**Supplementary Note: Sequential substitutions in a three-helix minibinder against nucleoside diphosphate kinase**

The target was nucleoside diphosphate kinase, an enzyme that transfers phosphate groups between nucleotides; the chain used may be one domain of it. The binder was a 64-residue minibinder. Structures and outcomes alike were computed, not measured: each change in binding reflects how a structure prediction model rated that variant's interface. Whether any of these designs really binds is unknown.

Target sequence: MILEDSSGQRNTSKAELRSKSKMTEQTLFVVKPDGVQRKIVGEIISRFEKRGFNIVKLKMFTFTRSMAEEFYSAHKSKPFFEELVSFITSGRVVAVVIEGNNAIATTRLMIGSTKSFEAAPGTIRGDFGLGISDNIIHASDSKESFDKEVVVLFK

Starting binder sequence: SREELEAEFRRRFREFKREFEKQGYDNGDHEVAYLFAKLKKELGSRFRSQSEFFEMLRKVRREQ

Predicted structure:
Amino acid sequence: MILEDSSGQRNTSKAELRSKSKMTEQTLFVVKPDGVQRKIVGEIISRFEKRGFNIVKLKMFTFTRSMAEEFYSAHKSKPFFEELVSFITSGRVVAVVIEGNNAIATTRLMIGSTKSFEAAPGTIRGDFGLGISDNIIHASDSKESFDKEVVVLFK
Amino acid sequence: SREELEAEFRRRFREFKREFEKQGYDNGDHEVAYLFAKLKKELGSRFRSQSEFFEMLRKVRREQ
């Protein structure tokens, strides 16, 4: 409903709403091998669809070592590179590109915290994680990350 | 036996978790990858499937 007051209306014009909205903003998430093993792929996807996001791409696959090294390239000189590659290649994953309003930030909120803080109830990690370093799912943390990750995952 | 494997898995899990913590590693996200890598290398061949391995890892992690 466009609230009234045609001269000083609080509601933004249709064109202005489109220019302020990130209606076409894309992000991605990856359900990791432990998330797939938990059999929560469908639940995760359903949450994003129910939130109003469009599914743009959807792929189930197993990372090759080469893909995983590219995906984790920023970690190549860090202590856990081999462990991360070993983990992400250990079973099937599901990569999903979604689009919608404020997709990057909203997806990160829906997924929940990865840190030592407990993820809130209602988030994916809070509802399905073990309350510690259970990291069932990855999501792009910025547009820059999305641009790099989408090329690796969907070449 | 399954009981013996589970007991050994718990023992190794605690050992590797302590090893991770002692090294001062700063990232809870990496702990799962570390434990997975160590436990799979040492005990992975004793599981019939990757699914069975993950189920054990999850079970033991819940027992923290």
């Amino acid at each position: 409903m466009i609230l009234e007051d045609s001269s000083g209306q609080r509601n933004t014009s249709k064109a202005e709403l489109r220019s302020k909205s990130k209606m076409t903003e894309q992000t991605l998430f990856v359900v990791k091998p432990d998330g797939v093993q938990r059999k929560i792929v469908g639940e995760i996807i359903s949450r994003f669809e129910k939130r109003g996001f469009n599914i743009v791409k959807l792929k189930m696959f197993t990372f090759t070592r080469s893909m995983a090294e590219e995906f984790y390239s920023a970690h190549k000189s860090k202590p856990f590179f081999e462990e991360l590659v070993s983990f992400i290649t250990s079973g099937r994953v599901v990569a999903v590109v979604i689009e919608g309003n404020n997709a990057i930030a909203t997806t990160r909120l829906m997924i929940g915290s990865t840190k030592s803080f407990e993820a809130a109830p209602g988030t994916i990690r809070g509802d399905f994680g073990l309350g510690i370093s259970d990291n069932i799912i990855h999501a792009s943390d910025s547009k820059e990350s999305f641009d790099k990750e989408v090329v690796v995952l969907f070449k | 036996s399954r009981e013996e494997l589970e007991a050994e898995f718990r023992r190794r899990f605690r050992e590797f978790k302590r090893e991770f913590e002692k090294q001062g590693y700063d990232n809870g996200d990496h702990e799962v990858a570390y434990l997975f890598a160590k436990l799979k290398k040492e005990l992975g061949s004793r599981f019939r499937s990757q699914s069975e391995f993950f189920e054990m890892l999850r079970k033991v992690r819940r027992e923290q």

The site combined greasy and charged surfaces. On the target, P79 and F80 formed an exposed loop patch, followed by a helix carrying E83, L84, F87 and S90. A second helix offered P33, D34, Q37 and R38, and a loop near the end of the chain supplied L130, S133, D134 and N135. In the starting model, binder helix 1 reached F80 through F20. Helix 2 lay across the centre, with D29, H30, E31, V32, A33, Y34, F36 and A37 all in contact. Helix 3 placed F54 against P33, D34, Q37 and F87, while its arginines R58 and R61 faced Q37 and D134. Each variant below was built on the incumbent, the best design up to that point.

1. The variant Y25M/D29M/F54M is predicted to diminish binding, so the starting design remained the incumbent. Binder Y25, in the loop before helix 2, had touched target P79 and F80; M25 kept only F80. D29, at the start of helix 2, had hydrogen-bonded to target N135, and M29 merely lay against N135 and L84. In helix 3, F54 had spanned four target residues, but M54 met only D34. Replacing two aromatic rings and a charged group with flexible, uncharged chains probably cost contact and polarity together; the three effects cannot be separated.

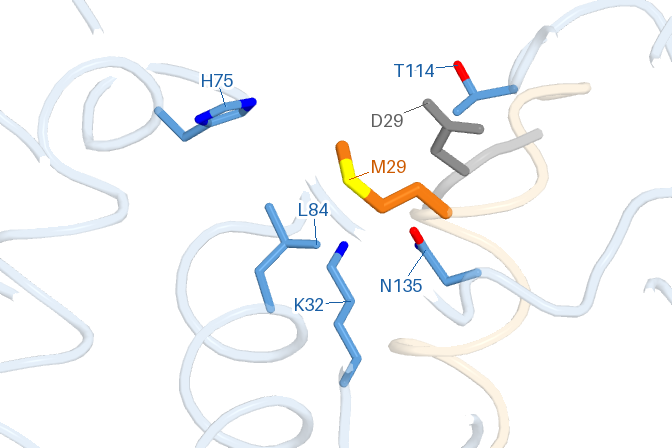
Close-up of D29M, with the old side chain in gray, the new one in orange and target residues including H75, L84, T114 and N135 in blue. Here and below, any dashes link polar atoms that lie close in one sampled model; the text goes by what most predictions agree on, which may be fewer bonds.

2. For A33S/F54V, the modelled interface deteriorates greatly, and the incumbent was kept. A33, in the middle of helix 2, had sat against target E83 and L84, and F54 had filled the space between P33, D34, Q37 and F87. The model could not place this variant with confidence, so its new contacts cannot be read. Valine is much smaller than phenylalanine and has no ring, which may have left that space poorly filled, but the share owed to A33S is unknown.

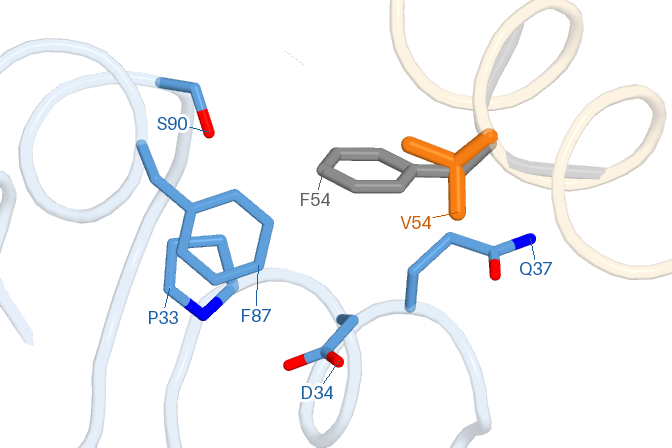
Close-up of F54V, laid onto the earlier design's pose, with target residues P33, D34, Q37, F87 and S90.

3. With Q23F/Y34F, predicted binding is much stronger, and this variant became the incumbent. Q23, in helix 1, had made no steady contact with the target, whereas F23 lay against P79 and F80. In helix 2, F34 kept the F80 contact of Y34 and added E83. Nearby, the backbone of G28 gained a hydrogen bond to the backbone of target T114, although D29 lost its hydrogen bond to N135. A likely reason is that a greasy ring at position 23 suited the P79/F80 patch better than a polar amide, but the two substitutions were not tested apart.

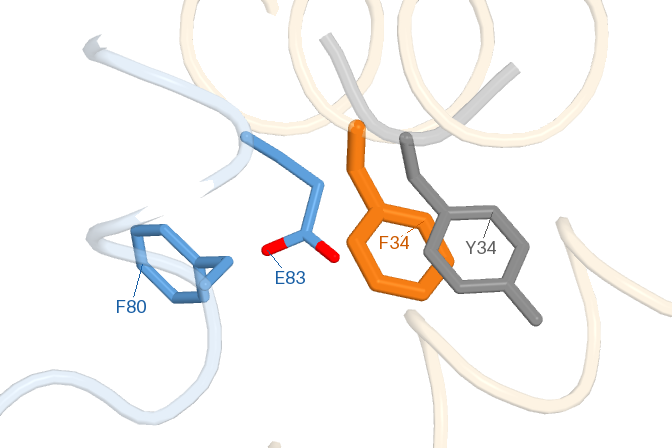
Close-up of Y34F, with target residues F80 and E83.

4. The variant F23I/D29L is predicted to impair binding severely, and it was not carried forward. I23 held on to target F80 but lost P79. By this stage D29 formed salt bridges with target K32 and R125, and its backbone hydrogen-bonded to N135; L29 retained only packing against N135. Leucine carries no charge and cannot answer two basic residues, which plausibly explains part of the loss. The smaller, non-aromatic side chain at position 23 may have added to it.

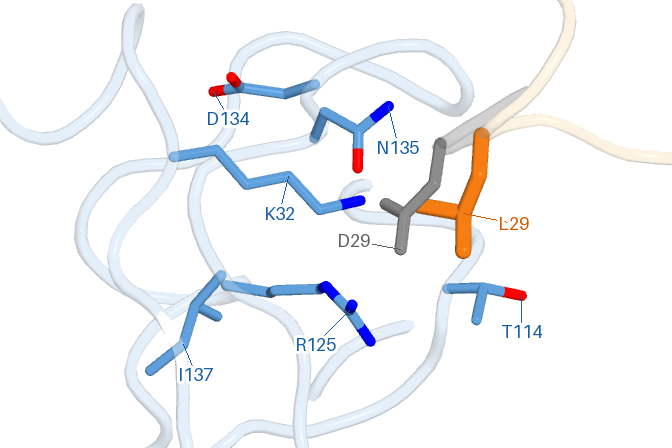
Close-up of D29L, with target residues including K32, T114, R125 and N135.

5. F34I/R62F is predicted to be strongly deleterious, leaving the incumbent in place. F34 had packed against target F80 and E83 from helix 2, and R62, near the end of helix 3, had rested on I132. No reliable placement was obtained for the variant, so the contacts do not show which substitution did the damage. Loss of the aromatic ring facing F80 is one plausible contributor.

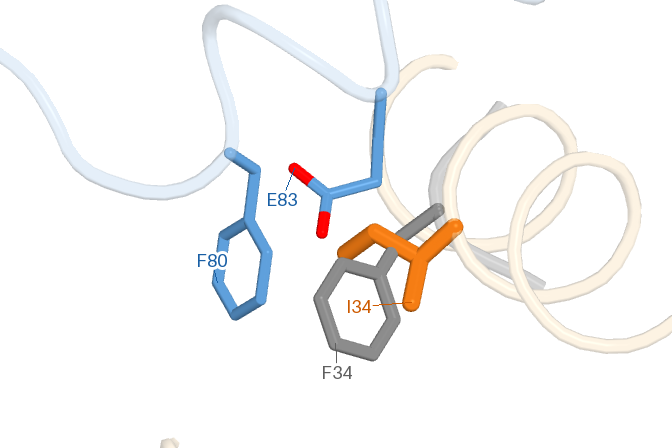
Close-up of F34I, with target residues F80 and E83.

6. With G28P/V32F, the modelled interface improves, and the variant became the new incumbent. At the start of helix 2, P28 gave up the backbone hydrogen bond to target T114 but still packed against that residue. One turn further on, V32 had touched only N135, while F32 reached D34, F87 and N135. Some contacts were lost elsewhere, including the salt bridge from D29 to K32. The larger surface of phenylalanine probably helped to offset these losses, though the contribution of G28P was not isolated.

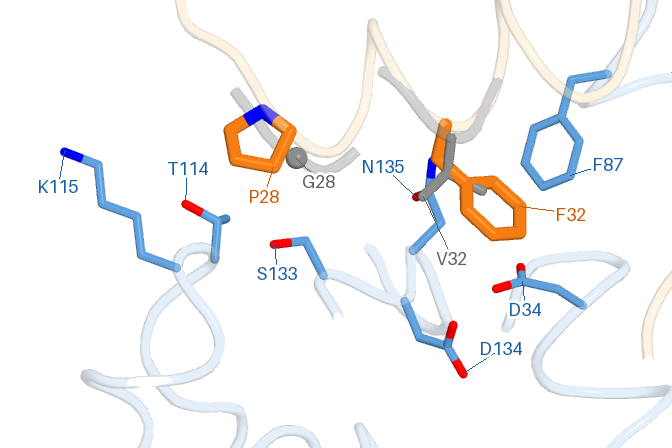
Close-up of V32F and G28P, with target residues including D34, F87, T114 and N135.

7. K22A/Y25D/F54Y is predicted to be beneficial, and it replaced the incumbent. Position 22, in helix 1, touched nothing on the target before or after. In the loop, D25 kept contact with F80 but lost K78 and P79. In helix 3, Y54 gave up P33 and F87, yet its side chain gained a hydrogen bond to the backbone of target D34 while still packing against D34 and Q37. Tyrosine keeps the ring and adds a polar group, which may suit this mixed surface; even so, the gain belongs to the three substitutions jointly.

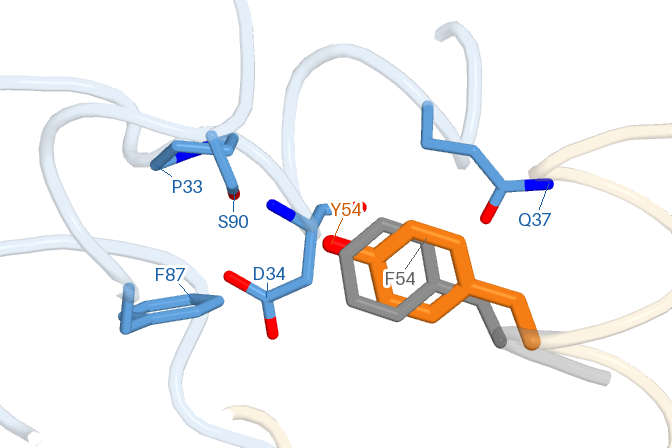
Close-up of F54Y, with target residues P33, D34, Q37, F87 and S90.

8. F23Y/F34Y is predicted to be neutral, and the incumbent was retained. Y23 packed against target P79 and F80 just as F23 had, and Y34 likewise kept F80 and E83. Both substitutions preserve an aromatic ring and add only a hydroxyl, which made no listed contact of its own. This fits the idea that the ring matters more than the hydroxyl at these two positions.

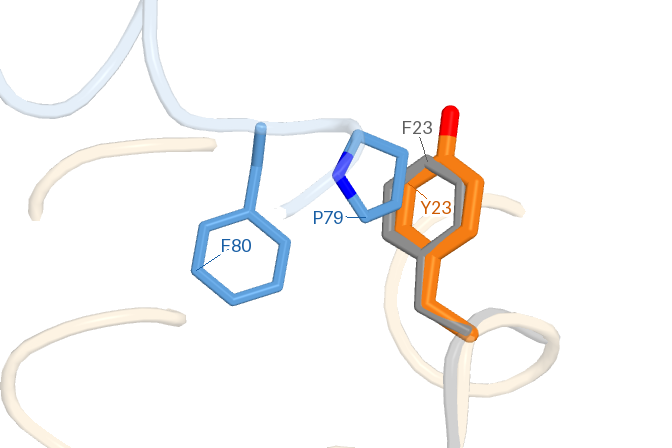
Close-up of F23Y, with target residues P79 and F80.

9. For D29S/A33F/Q50S, predicted binding is far weaker, and the variant was set aside. In the incumbent, D29 again bridged target K32 and R125; S29 made only marginal contact with S133 and N135. F33 touched more of the target than A33 had, reaching K32, Y72, L84, F87 and N135. At the start of helix 3, S50 lost the side-chain hydrogen bond that Q50 made to the backbone of S90. The extra packing evidently did not compensate, perhaps because serine lacks the charge that K32 and R125 favor.

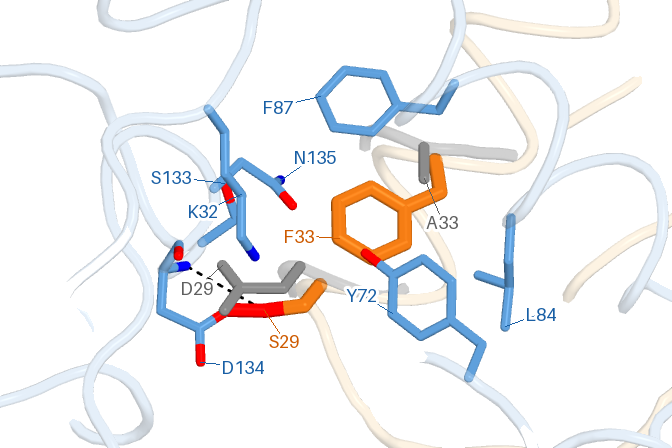
Close-up of A33F and D29S, with target residues including K32, Y72, L84, F87 and N135.

10. The variant H30Y/K38Y is predicted to diminish binding markedly, so the incumbent stood. H30 had packed against target F80 and L84; Y30 turned up against Y72 and H75 instead. Further along helix 2, Y38 kept the E83 contact of K38 and added F80. The whole binder shifted on the target, and F20, F23 and D25 all lost F80. Two bulkier rings may not have fitted the original arrangement, but the shift prevents a residue-by-residue explanation.

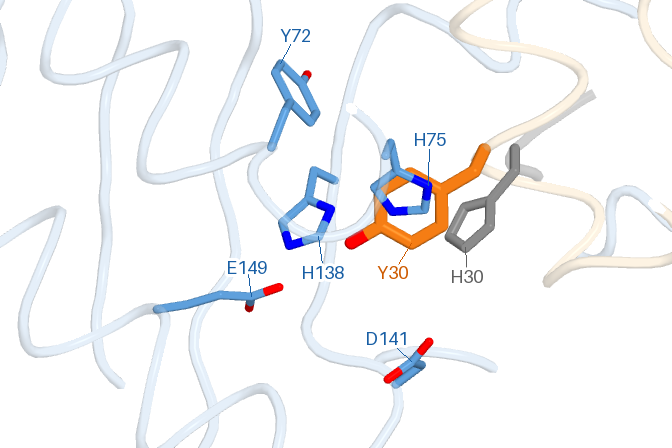
Close-up of H30Y, with the old binder laid onto the new pose and target residues including Y72 and H75.

11. F23Y/D29E is predicted to leave binding essentially unchanged, and the incumbent was kept. Y23 held P79 and F80. E29 preserved both salt bridges, to target K32 and R125, as well as the backbone hydrogen bond to N135, and it also touched T114. Glutamate is one carbon longer than aspartate but carries the same negative charge, which probably explains why the exchange was tolerated.

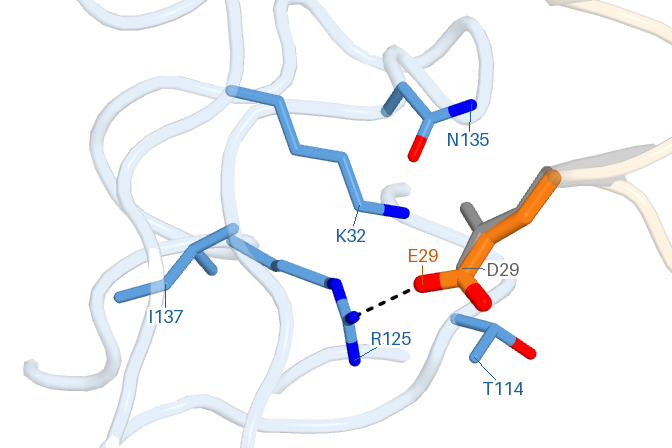
Close-up of D29E, with target residues including K32, T114, R125 and N135.

12. With A33L/Q50G, the modelled interface deteriorates sharply, and the variant was rejected. L33 kept the L84 and F87 contacts of A33 and gained N135. G50, having no side chain, lost the hydrogen bond to the backbone of target S90 and only grazed Q37. Contacts made by H30, R58 and R62 were also reduced. The missing amide at position 50 is a reasonable partial explanation; whether the larger residue at 33 also did harm cannot be told.

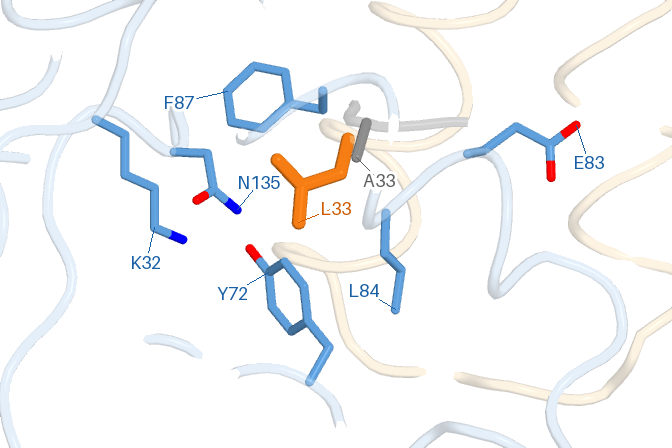
Close-up of A33L, with target residues including E83, L84, F87 and N135.

13. F32H/A37S is predicted to be neutral, and the incumbent stayed. H32 retained target D34, F87 and N135 but lost D134. Later in helix 2, S37 still packed against E83 and its side chain gained hydrogen bonds to the backbone of E83 and F87. Histidine is also a flat aromatic ring, so it may have replaced phenylalanine adequately; alternatively, a small loss at 32 may have been balanced by the serine.

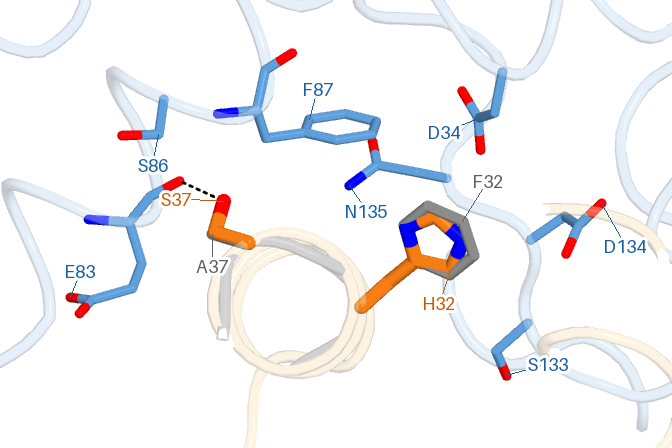
Close-up of F32H and A37S, with target residues including D34, E83, F87 and N135.

14. R58V/R61H is predicted to be heavily deleterious, and the incumbent was unchanged. On helix 3, R58 had hydrogen-bonded to target Q37 and formed a salt bridge with D134, despite lying close to the like-charged R38. V58 touched only L130. R61 had also bridged D134, whereas H61 bonded and packed to S133 instead. Both salt bridges to D134 were therefore gone, and the loss of positive charge beside an acidic residue is the likeliest reason.

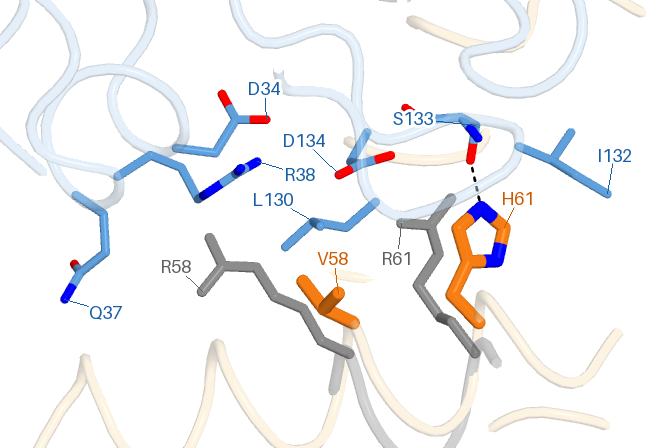
Close-up of R58V and R61H, with target residues including Q37, R38, S133 and D134.

15. For D25N/F34L, predicted binding is much weaker, and the variant was not adopted. N25 lost the contact D25 had made with target F80. L34 still met F80 and E83 and even gained L84, while K38 picked up a salt bridge with E83. The contact list alone therefore does not account for so large a drop. Leucine's lack of an aromatic ring opposite F80 may be relevant, but D25N changed alongside it.

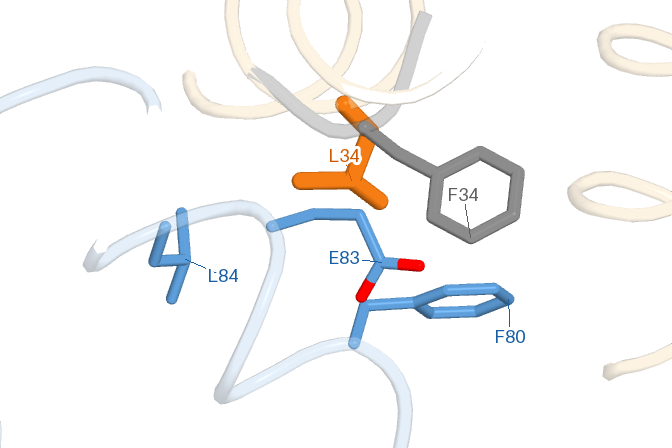
Close-up of F34L, with target residues F80, E83 and L84.

16. Q50N/Y54T/R58Q is predicted to impair binding greatly, and the incumbent held. All three positions lie on helix 3. N50, with a shorter side chain, lost the hydrogen bond to the backbone of S90; T54 lost the one to the backbone of D34 and kept only Q37; Q58 gave up the salt bridge with D134 and made slight contact with R38. Lost size, aromaticity and charge may all have contributed, in proportions this variant cannot reveal.

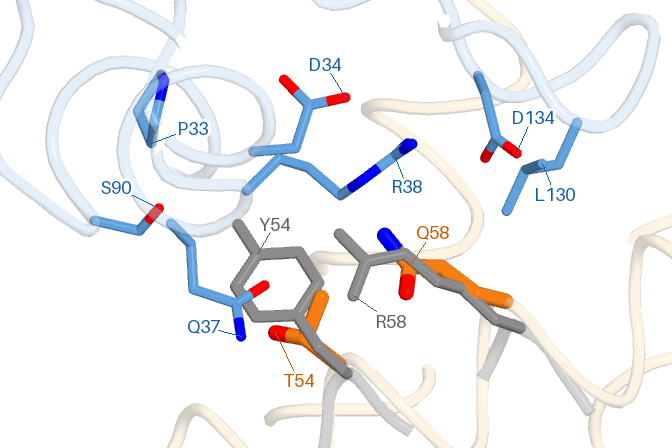
Close-up of R58Q and Y54T, with target residues including D34, Q37, R38 and D134.

17. The variant F34A/F36H/Q50N is predicted to be severely deleterious, and the incumbent was retained. F34 had covered target F80 and E83, F36 had packed against F87 and S90, and Q50 had bonded to the backbone of S90. The model gave no trustworthy placement, so no replacement contacts can be described. Alanine removes nearly all of the bulk at position 34, a probable but unisolated cause.

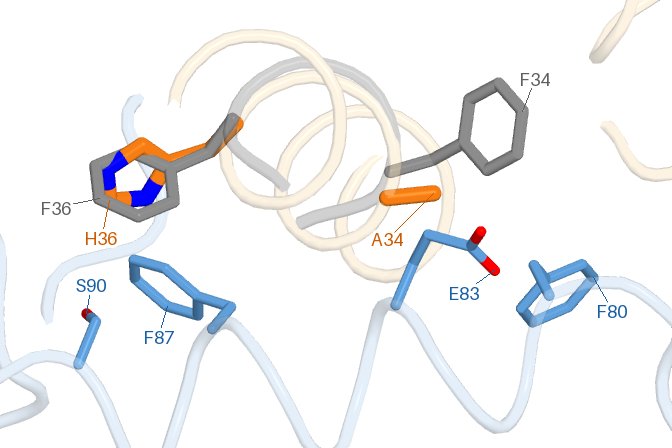
Close-up of F36H and F34A, laid onto the earlier design's pose, with target residues F80, E83, F87 and S90.

18. With D29Y/F32G, predicted binding is weaker, and the variant was dropped. Y29 packed against target T114, R125, D134 and N135 and hydrogen-bonded to R125, but it lost the salt bridges to K32 and R125. G32 made only faint contact with S133 and N135, where F32 had covered D34, F87, D134 and N135. Removing the whole side chain at 32 and the negative charge at 29 offers a plausible joint explanation.

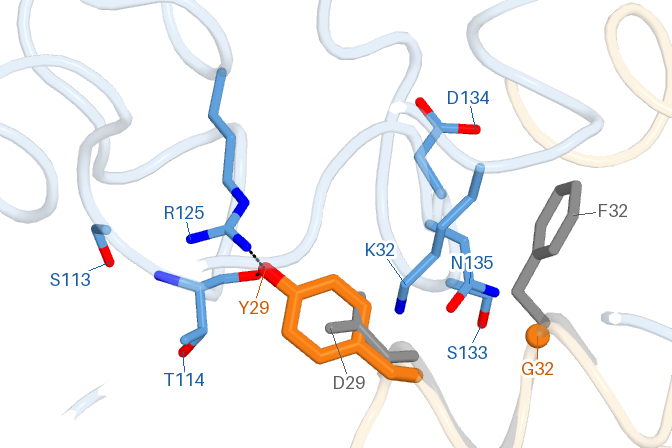
Close-up of D29Y and F32G, with target residues including K32, R125, D134 and N135.

19. F23M/D25Y is predicted to be neutral, so the incumbent was again kept. M23 held target P79 but lost F80, while Y25 packed against K78, P79 and F80 where D25 had met F80 alone. Methionine is greasy though not aromatic, and the tyrosine next to this patch may have made up for the contact lost at position 23.

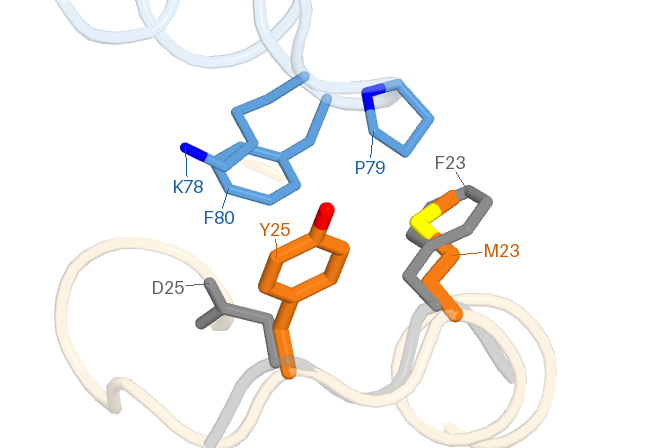
Close-up of D25Y and F23M, with target residues K78, P79 and F80.

The overall best was therefore the incumbent established by K22A/Y25D/F54Y, which also carried Q23F/Y34F and G28P/V32F. Its predicted binding is much stronger than that of the starting design, and its interface was modelled with confidence.

Final binder sequence: SREELEAEFRRRFREFKREFEAFGDDNPDHEFAFLFAKLKKELGSRFRSQSEFYEMLRKVRREQ

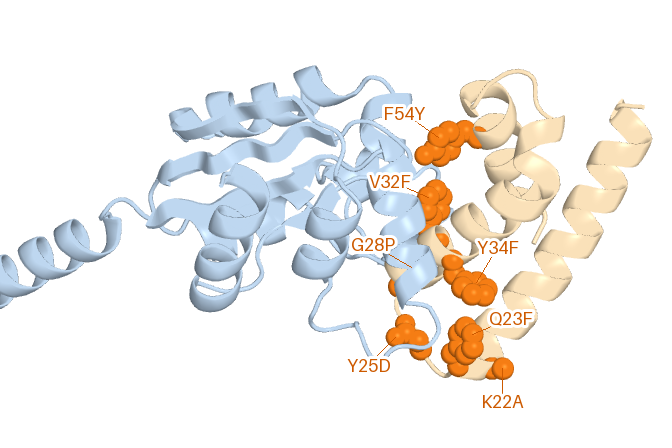
The whole final complex, with the target in pale blue, the binder in pale orange and the side chains that differ from the start as orange spheres.

Taken together, the predictions favor a binder that sets greasy rings against the target's P79/F80 patch and places charges opposite its charged residues. At binder position 34, phenylalanine or tyrosine is favored; isoleucine, leucine and alanine all appeared in much weaker variants. Position 23 suits a greasy side chain: phenylalanine and tyrosine served alike, and methionine was tolerated alongside Y25. Position 32 favors a ring that can reach D34 and F87, with histidine apparently acceptable and glycine best avoided.

Position 29 calls for a negative charge facing K32 and R125. Glutamate stood in for aspartate, whereas methionine, leucine, serine and tyrosine all occurred in weaker variants. On helix 3, arginines at 58 and 61 are favored opposite D134, and glutamine at 50 for its hydrogen bond to the backbone of S90. Position 54 favors an aromatic residue, tyrosine in the final design; methionine, valine and threonine accompanied losses.

Alanine at 33 is the cautious choice, since serine, phenylalanine and leucine there all coincided with large losses, though never alone. Position 25 appears more permissive, as aspartate and tyrosine both featured in strong designs. Most of these lessons rest on substitutions made together, so they are best read as preferences to test one position at a time. The main things to avoid are trimming the rings that face F80, neutralizing the charges that face K32, R125 and D134, and assuming that more contacts will mean stronger predicted binding.